Mutations in a minibinder against ThiS

The target is the thiamine biosynthesis protein ThiS: MTIQLNGREQEVPEGLTLAELVAWLKLPADRVAVERNLDIVPRARWAQTSIEEHDRLEVVHFVGGGRPTESLRR

The starting binder is: SFHYNNVSVLQDMRDIMRWMRRNKGNDKKYRILKAVLEDILAKLPDSPEDEELKRFLRDLIAFIDAILANGADKYFPDDDQ

Structure prediction before any mutation:
């Protein structure tokens, strides 16, 4: 089935949950945030959240060493 | 790397600030973001390589709390909209 992942169409196996999708993408789940169809899905809900055809997913991988924006300057 | 396996478009505060500006005024979404950040922070290991990420997450959570208390317009003026 086809989803939109970070602005690009992606073919993924049918029947995946968000938890399975994150694992399929080989991402470290403990450093990942997911927005599905403009709503953030907390990690506790990933196993219960089924991926649907044409879902719009934004996946944020926090890479460590992030820099604060101007609003958080020292 | 591939577009599918490399979520390179999102990698620090800049992308979070863009999301927060896009969702300005939606306190429910801000609280959900805070809860997600708290969960990530709580599950990071006690490792020196993660200390900078932990500090960043704490600062971001505190920033979200300030927005919820004082209103987003103080931090994200509407002149871009």
């Amino acid at each position: 089935m086809t989803i939109q992942l970070n602005g690009r169409e992606q073919e993924v196996p049918e029947g995946l949950t968000l938890a399975e999708l994150v694992a399929w993408l080989k991402l470290p789940a403990d450093r990942v945030a997911v927005e599905r169809n403009l709503d953030i899905v907390p990690r506790a809900r990933w196993a219960q959240t089924s991926i649907e055809e044409h879902d719009r997913l934004e996946v944020v991988h926090f890479v460590g060493g992030g820099r604060p924006t101007e609003s958080l300057r020292r | 790397s591939f577009h599918y396996n490399n979520v390179s478009v999102l990698q620090d505060m800049r992308d979070i600030m863009r999301w927060m500006r896009r969702n300005k005024g939606n306190d429910k979404k801000y609280r959900i973001l805070k809860a997600v950040l708290e969960d990530i922070l709580a599950k990071l290991p006690d490792s020196p390589e993660d200390e900078e990420l932990k500090r960043f997450l704490r600062d971001l959570i505190a920033f979200i709390d300030a927005i919820l208390a004082n209103g987003a317009d103080k931090y994200f003026p509407d002149d871009d909209q």

All structures here, and all verdicts on whether binding grows, weakens or holds, are computed rather than measured.

1. Problem: With the starting binder as the template, what follows from mutating leucine 10 to asparagine in helix 1 and glutamate 52 to threonine in helix 3? Solution: Predicted affinity is about the same, and the template stays. Neither binder can be placed reliably on the target, so there are no contacts to interpret.

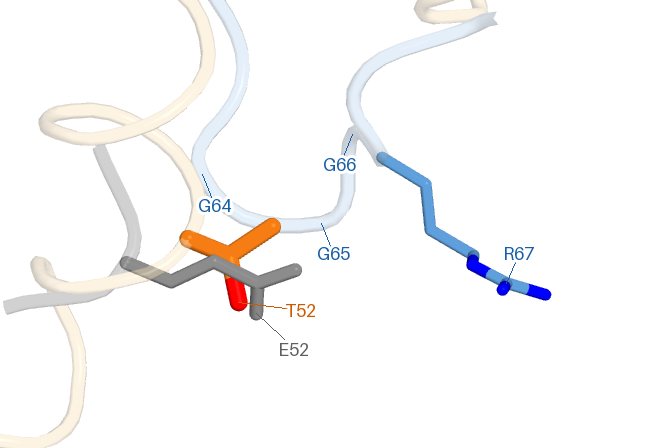
Glutamate 52 to threonine with target Gly64, Gly65, Gly66 and Arg67, showing the old side chain in gray, the new in orange and the target's residues in blue. Only one of the repeated predictions is pictured each time, with dashes for its possible hydrogen bonds; the description keeps to bonds found in a majority of the models.

2. Problem: What about asparagine 5 to phenylalanine, in the binder's opening loop? Solution: The mutation is predicted to be harmless, but brings no gain and is not kept. The binding position is uncertain with or without the aromatic ring.

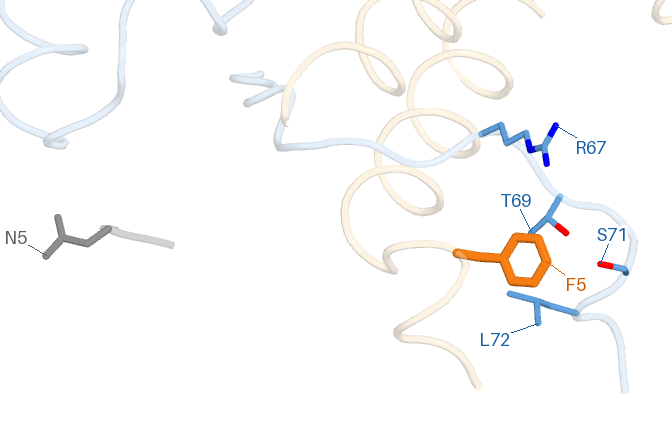
Asparagine 5 to phenylalanine with target Arg67, Thr69, Ser71 and Leu72, the old binder overlaid on the new pose.

3. Problem: How does a candidate fare with leucine 33 to lysine in helix 2 and glutamate 52 to arginine in helix 3? Solution: Predicted affinity falls, and the pair is dropped. Both mutations make the binder more positive, but without a trustworthy pose the cause is unclear, and neither can be singled out.

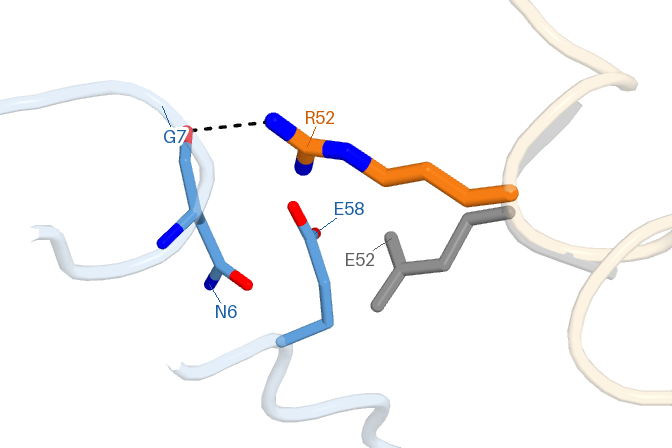
Glutamate 52 to arginine with target Asn6, Gly7 and Glu58, the old binder overlaid on the new pose.

4. Problem: What comes of pairing tyrosine 4 to arginine, in the opening loop, with aspartate 12 to alanine, in helix 1? Solution: Together they are expected neither to help nor to hurt. The binder still has no settled place on ThiS, and the template stands.

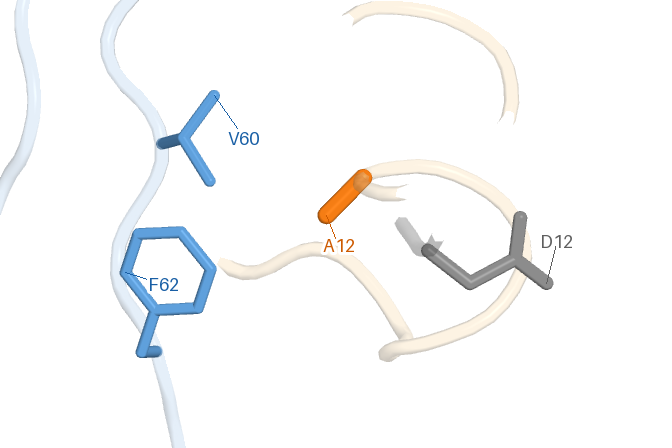
Aspartate 12 to alanine with target Val60 and Phe62, the old binder overlaid on the new pose.

5. Problem: At the start of helix 1, what does valine 7 to glutamine do? Solution: Predicted affinity holds level, so valine stays. Trading a branched, nonpolar side chain for a flexible, polar one leaves the pose unresolved.

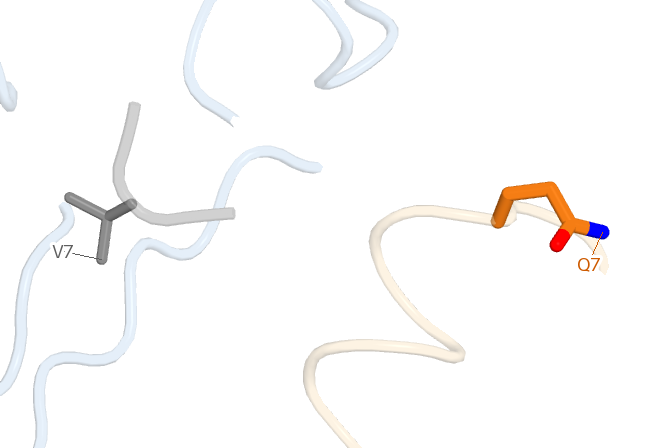
Valine 7 to glutamine, the old binder overlaid on the new pose, with no target residue near enough to draw.

6. Problem: And valine 7 to proline? Solution: Predicted affinity rises, and this candidate becomes the template. The binder now takes a well-defined pose, although its Pro7 makes no lasting contact with the target. The effect is probably indirect: proline restricts the backbone and suits the first turn of a helix, so it may organize the junction with the preceding loop.

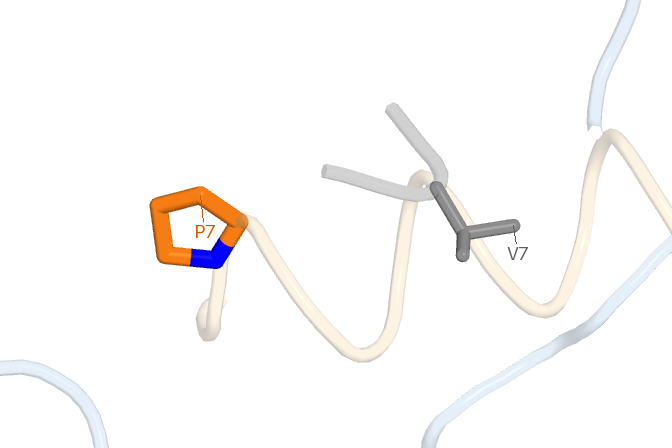
Valine 7 to proline, the old binder overlaid on the new pose, with no target residue near enough to draw.

7. Problem: With Pro7 in place, what follows from aspartate 12 to isoleucine in helix 1? Solution: Predicted affinity rises sharply, and Ile12 joins the template. The aspartate lies against target Phe62, while the isoleucine reaches both Val60 and Phe62. A carboxylate pays to shed water beside such nonpolar groups, so the gain may owe more to removing the charge than to the added packing.

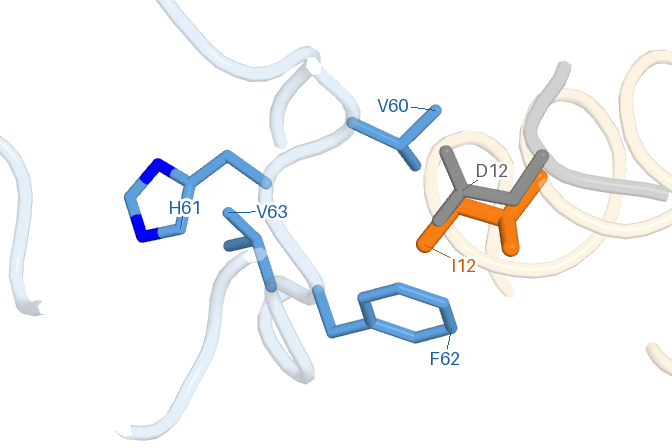
Aspartate 12 to isoleucine with target Val60, His61, Phe62 and Val63.

8. Problem: In the loop after helix 2, what does leucine 44 to aspartate do? Solution: It is predicted to be very harmful, and leucine stays. Both side chains rest against target Arg31, and the aspartate adds a salt bridge to it. Binder Asp50 also gains a hydrogen bond to the backbone of target Gly64, and binder Leu53 meets target Val63. These gains do not explain the result. Perhaps the site needs a nonpolar side chain, and a salt bridge cannot repay the cost of partly burying a charge.

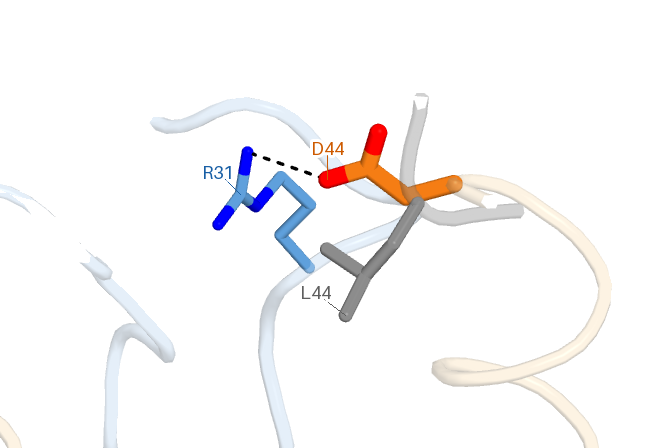
Leucine 44 to aspartate with target Arg31.

9. Problem: Back at the start of helix 1, what about proline 7 to aspartate? Solution: Predicted affinity falls steeply, so proline is retained. Although the proline has no steady partner on the target, the pose becomes uncertain without it. Valine, glutamine and aspartate all leave the binder unplaced, which suggests that proline's backbone constraint is what counts.

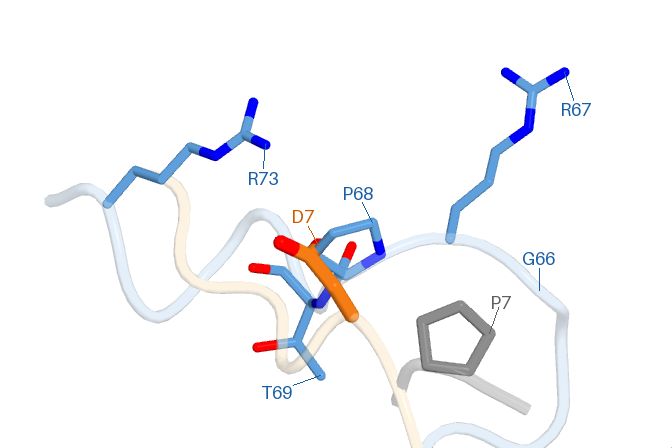
Proline 7 to aspartate with target Gly66, Arg67, Pro68, Thr69 and Arg73, the candidate overlaid on the template's pose.

10. Problem: How does asparagine 6 to glutamine fare, in the binder loop just before helix 1? Solution: It is expected to hurt badly and is discarded. Binder Asn6 hydrogen bonds to the backbone of target Gly64 and Gly65, whereas the glutamine candidate has no reliable pose. Glutamine carries the same amide one carbon farther out, so these bonds plausibly depend on exact reach.

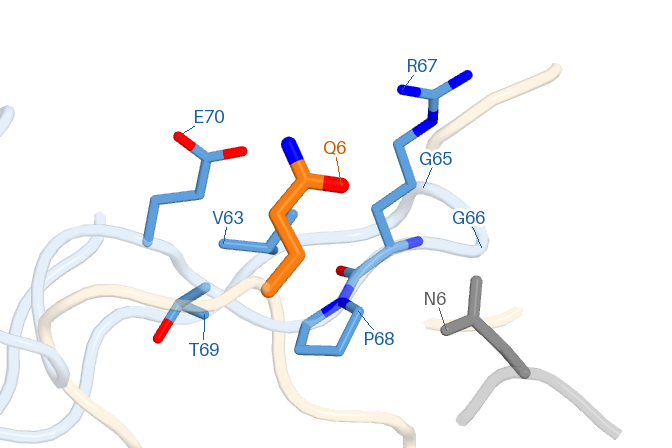
Asparagine 6 to glutamine with target Val63 and Gly65 through Glu70, the candidate overlaid on the template's pose.

11. Problem: What happens when helix 1 takes both aspartate 15 to threonine and asparagine 23 to methionine? Solution: The pair is predicted to be very helpful, and both enter the template. Neither old residue touches the target consistently, but Thr15 now sits against target Val60 and Met23 against target Ile40. Binder Arg18 gains a salt bridge to target Glu58, and binder Trp19 trades its hydrogen bond to target Glu35 for packing against Ala33 and Glu35. Binder Leu33 loses contact with target Ile40. Threonine's methyl group and methionine's long side chain probably cover more nonpolar surface, though their shares of the gain cannot be separated.

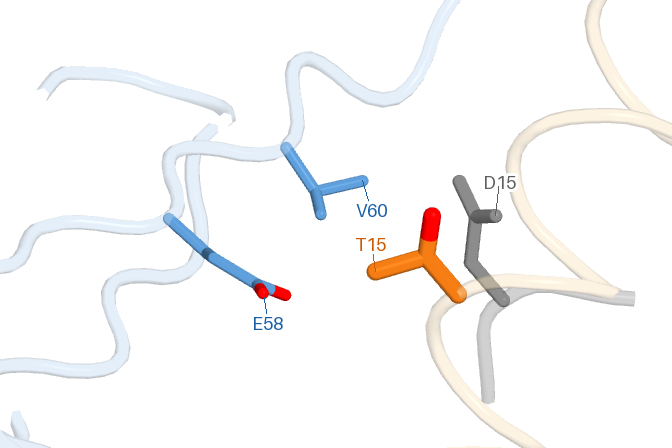
Aspartate 15 to threonine with target Glu58 and Val60.

12. Problem: What of lysine 29 to glutamate in helix 2, together with leucine 57 to tyrosine in helix 3? Solution: Predicted affinity falls a long way, and neither is kept. Binder Lys29 forms a salt bridge with target Asp39, where Glu29 sets one negative charge beside another. Tyr57 keeps the leucine's contact with target Phe62 and adds a hydrogen bond to the backbone of Val63. The pose shifts, however, parting binder Leu44 and Asp50 from target Arg31, and binder Leu53 from target Phe62. Repulsion, the bulkier ring or both could be responsible.

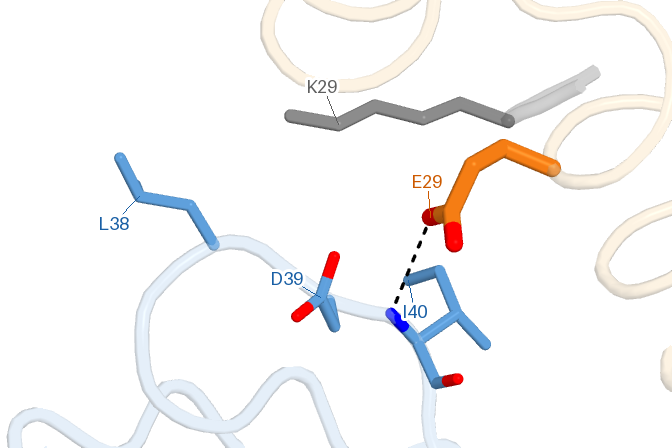
Lysine 29 to glutamate with target Leu38, Asp39 and Ile40.

13. Problem: In the binder's helix 2, what does isoleucine 40 to glutamine do? Solution: It is predicted to be harmful, so isoleucine stays. Both residues lie against target Arg31 and Phe62, and glutamine adds a hydrogen bond to the backbone of target Asp30. Other contacts appear, including a salt bridge from binder Arg22 to target Glu58, but binder Ile16, Val36 and Lys43 lose their packing against target Phe62, Ala33 and Asp30, respectively. A polar amide seems to disturb the close fit around the target's aromatic ring.

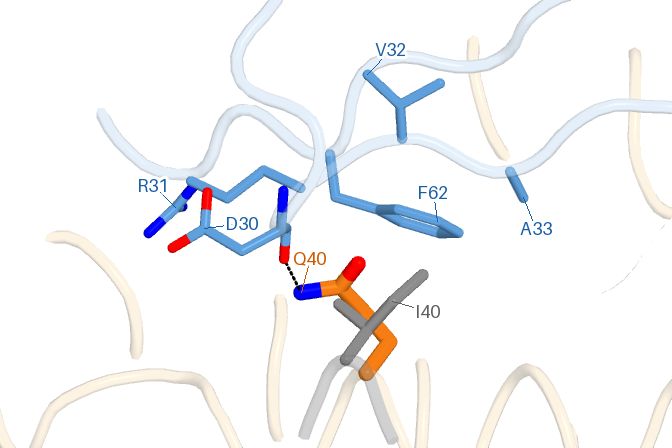
Isoleucine 40 to glutamine with target Asp30, Arg31, Val32, Ala33 and Phe62.

14. Problem: How does a candidate do with lysine 43 to serine in helix 2 and glutamate 49 to aspartate in helix 3? Solution: Predicted affinity is essentially unchanged, and the template stays. Binder Lys43 leans on target Asp30 and Arg43, close to the arginine's like charge. Serine removes that pairing, still touches Asp30 and hydrogen bonds to its backbone. Either acid at position 49 only grazes target Gly64 and Gly65.

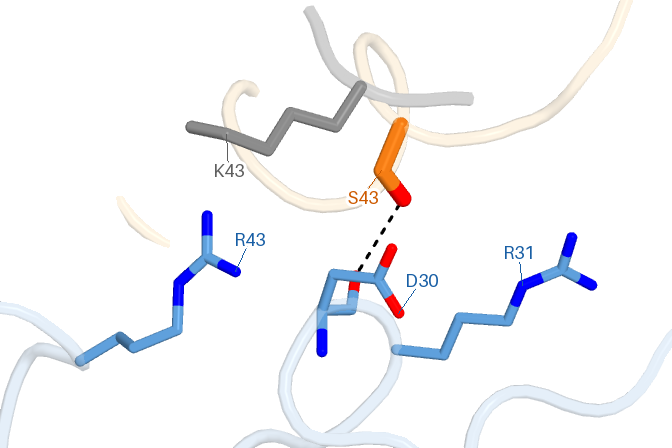
Lysine 43 to serine in the double mutant, with target Asp30, Arg31 and Arg43.

15. Problem: What does lysine 43 to serine do alone? Solution: It is predicted to be harmless, with no benefit to carry forward. The same contacts change around target Asp30 and Arg43, so lost packing may offset the new hydrogen bond and the relief from repulsion. This also suggests that the mutation at position 49 masks no sizable effect.

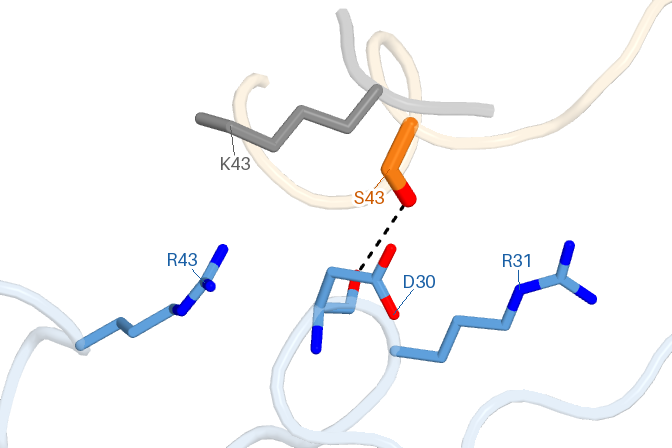
Lysine 43 to serine alone, with target Asp30, Arg31 and Arg43.

16. Problem: In the loop after helix 2, what about leucine 44 to isoleucine? Solution: Predicted affinity holds steady, and the template keeps leucine. Both isomers rest against target Arg31. Set beside the aspartate result, this implies that nonpolar character matters more here than exact branching.

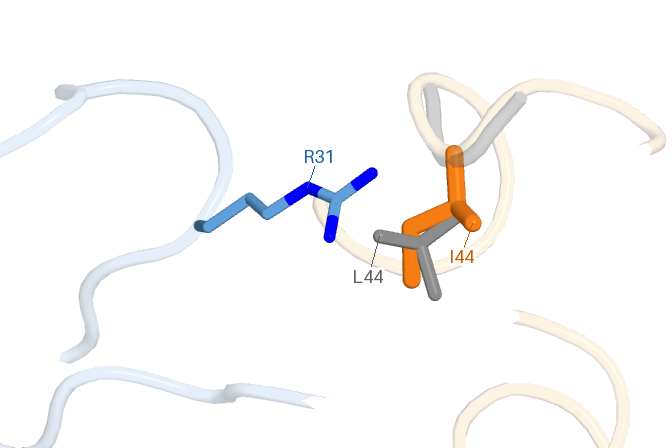
Leucine 44 to isoleucine with target Arg31.

17. Problem: In helix 1, what follows from isoleucine 12 to glycine? Solution: It is expected to make little difference, and isoleucine stays. Where isoleucine packs against target Val60 and Phe62, glycine only brushes Val60. Binder Leu53 also loses contact with target Val63, but new hydrogen bonds to the target backbone may compensate, running from binder Asn6 to Val63 and from binder Ser8 to His61 and Val63. That glycine does about as well supports the idea that the earlier gain here comes mainly from removing aspartate. Alanine at this position, tried alongside another mutation, may show no benefit because that binder lacks Pro7 and a settled pose.

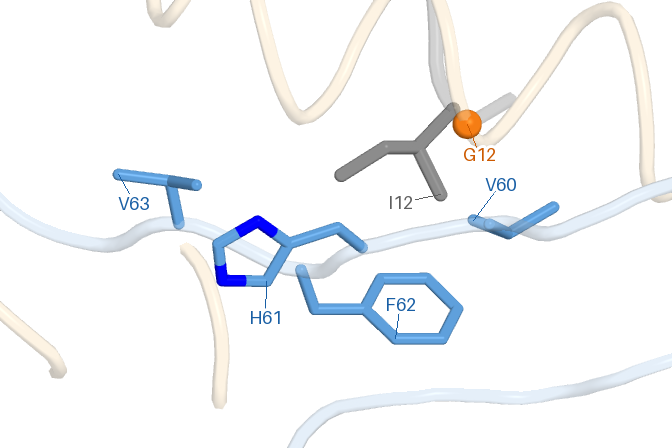
Isoleucine 12 to glycine with target Val60, His61, Phe62 and Val63.

The best design overall carries Pro7, Ile12, Thr15 and Met23, and its predicted affinity is far above that of the starting binder: SFHYNNPSVLQIMRTIMRWMRRMKGNDKKYRILKAVLEDILAKLPDSPEDEELKRFLRDLIAFIDAILANGADKYFPDDDQ

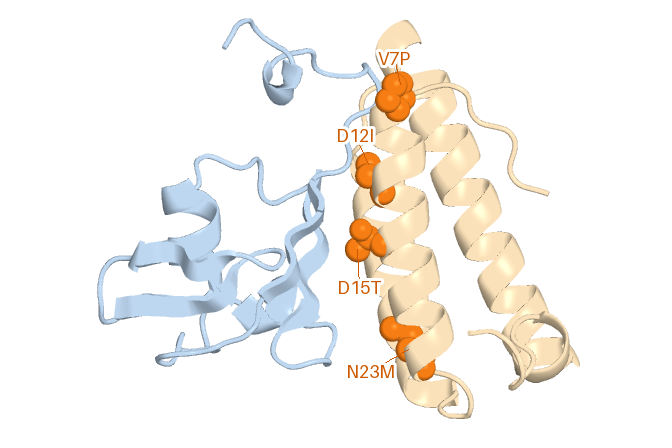
The whole final complex, with the target in pale blue, the binder in pale orange and the side chains that differ from the start as orange spheres.

What, then, does ThiS want from a binder? The predictions favor nonpolar cover for its exposed hydrophobic residues. Binder Ile12, Ile16, Leu37, Ile40, Leu53 and Leu57 gather around target Phe62, while binder Thr15 and Trp19 cover target Val60. Binder Trp19, Met23, Ile32 and Val36 extend this surface across target Ala33, Ile40 and Pro42. Binder position 44 does well with leucine or isoleucine against target Arg31.

Around that core, the modelled complex pairs opposite charges: binder Arg18, Arg22 and Lys29 with target Glu58, Glu35 and Asp39, and binder Asp39 and Asp50 with target Arg43 and Arg31, though none of these binder residues is mutated alone. At the start of helix 1, the predictions favor Pro7, preceded by Asn6 to hydrogen bond with the target backbone. They tolerate serine at binder position 43 and glycine at 12. They disfavor aspartate at 7, 12 or 44, glutamine at 6 or 40, and Glu29 combined with Tyr57, even though several of these add a hydrogen bond or salt bridge.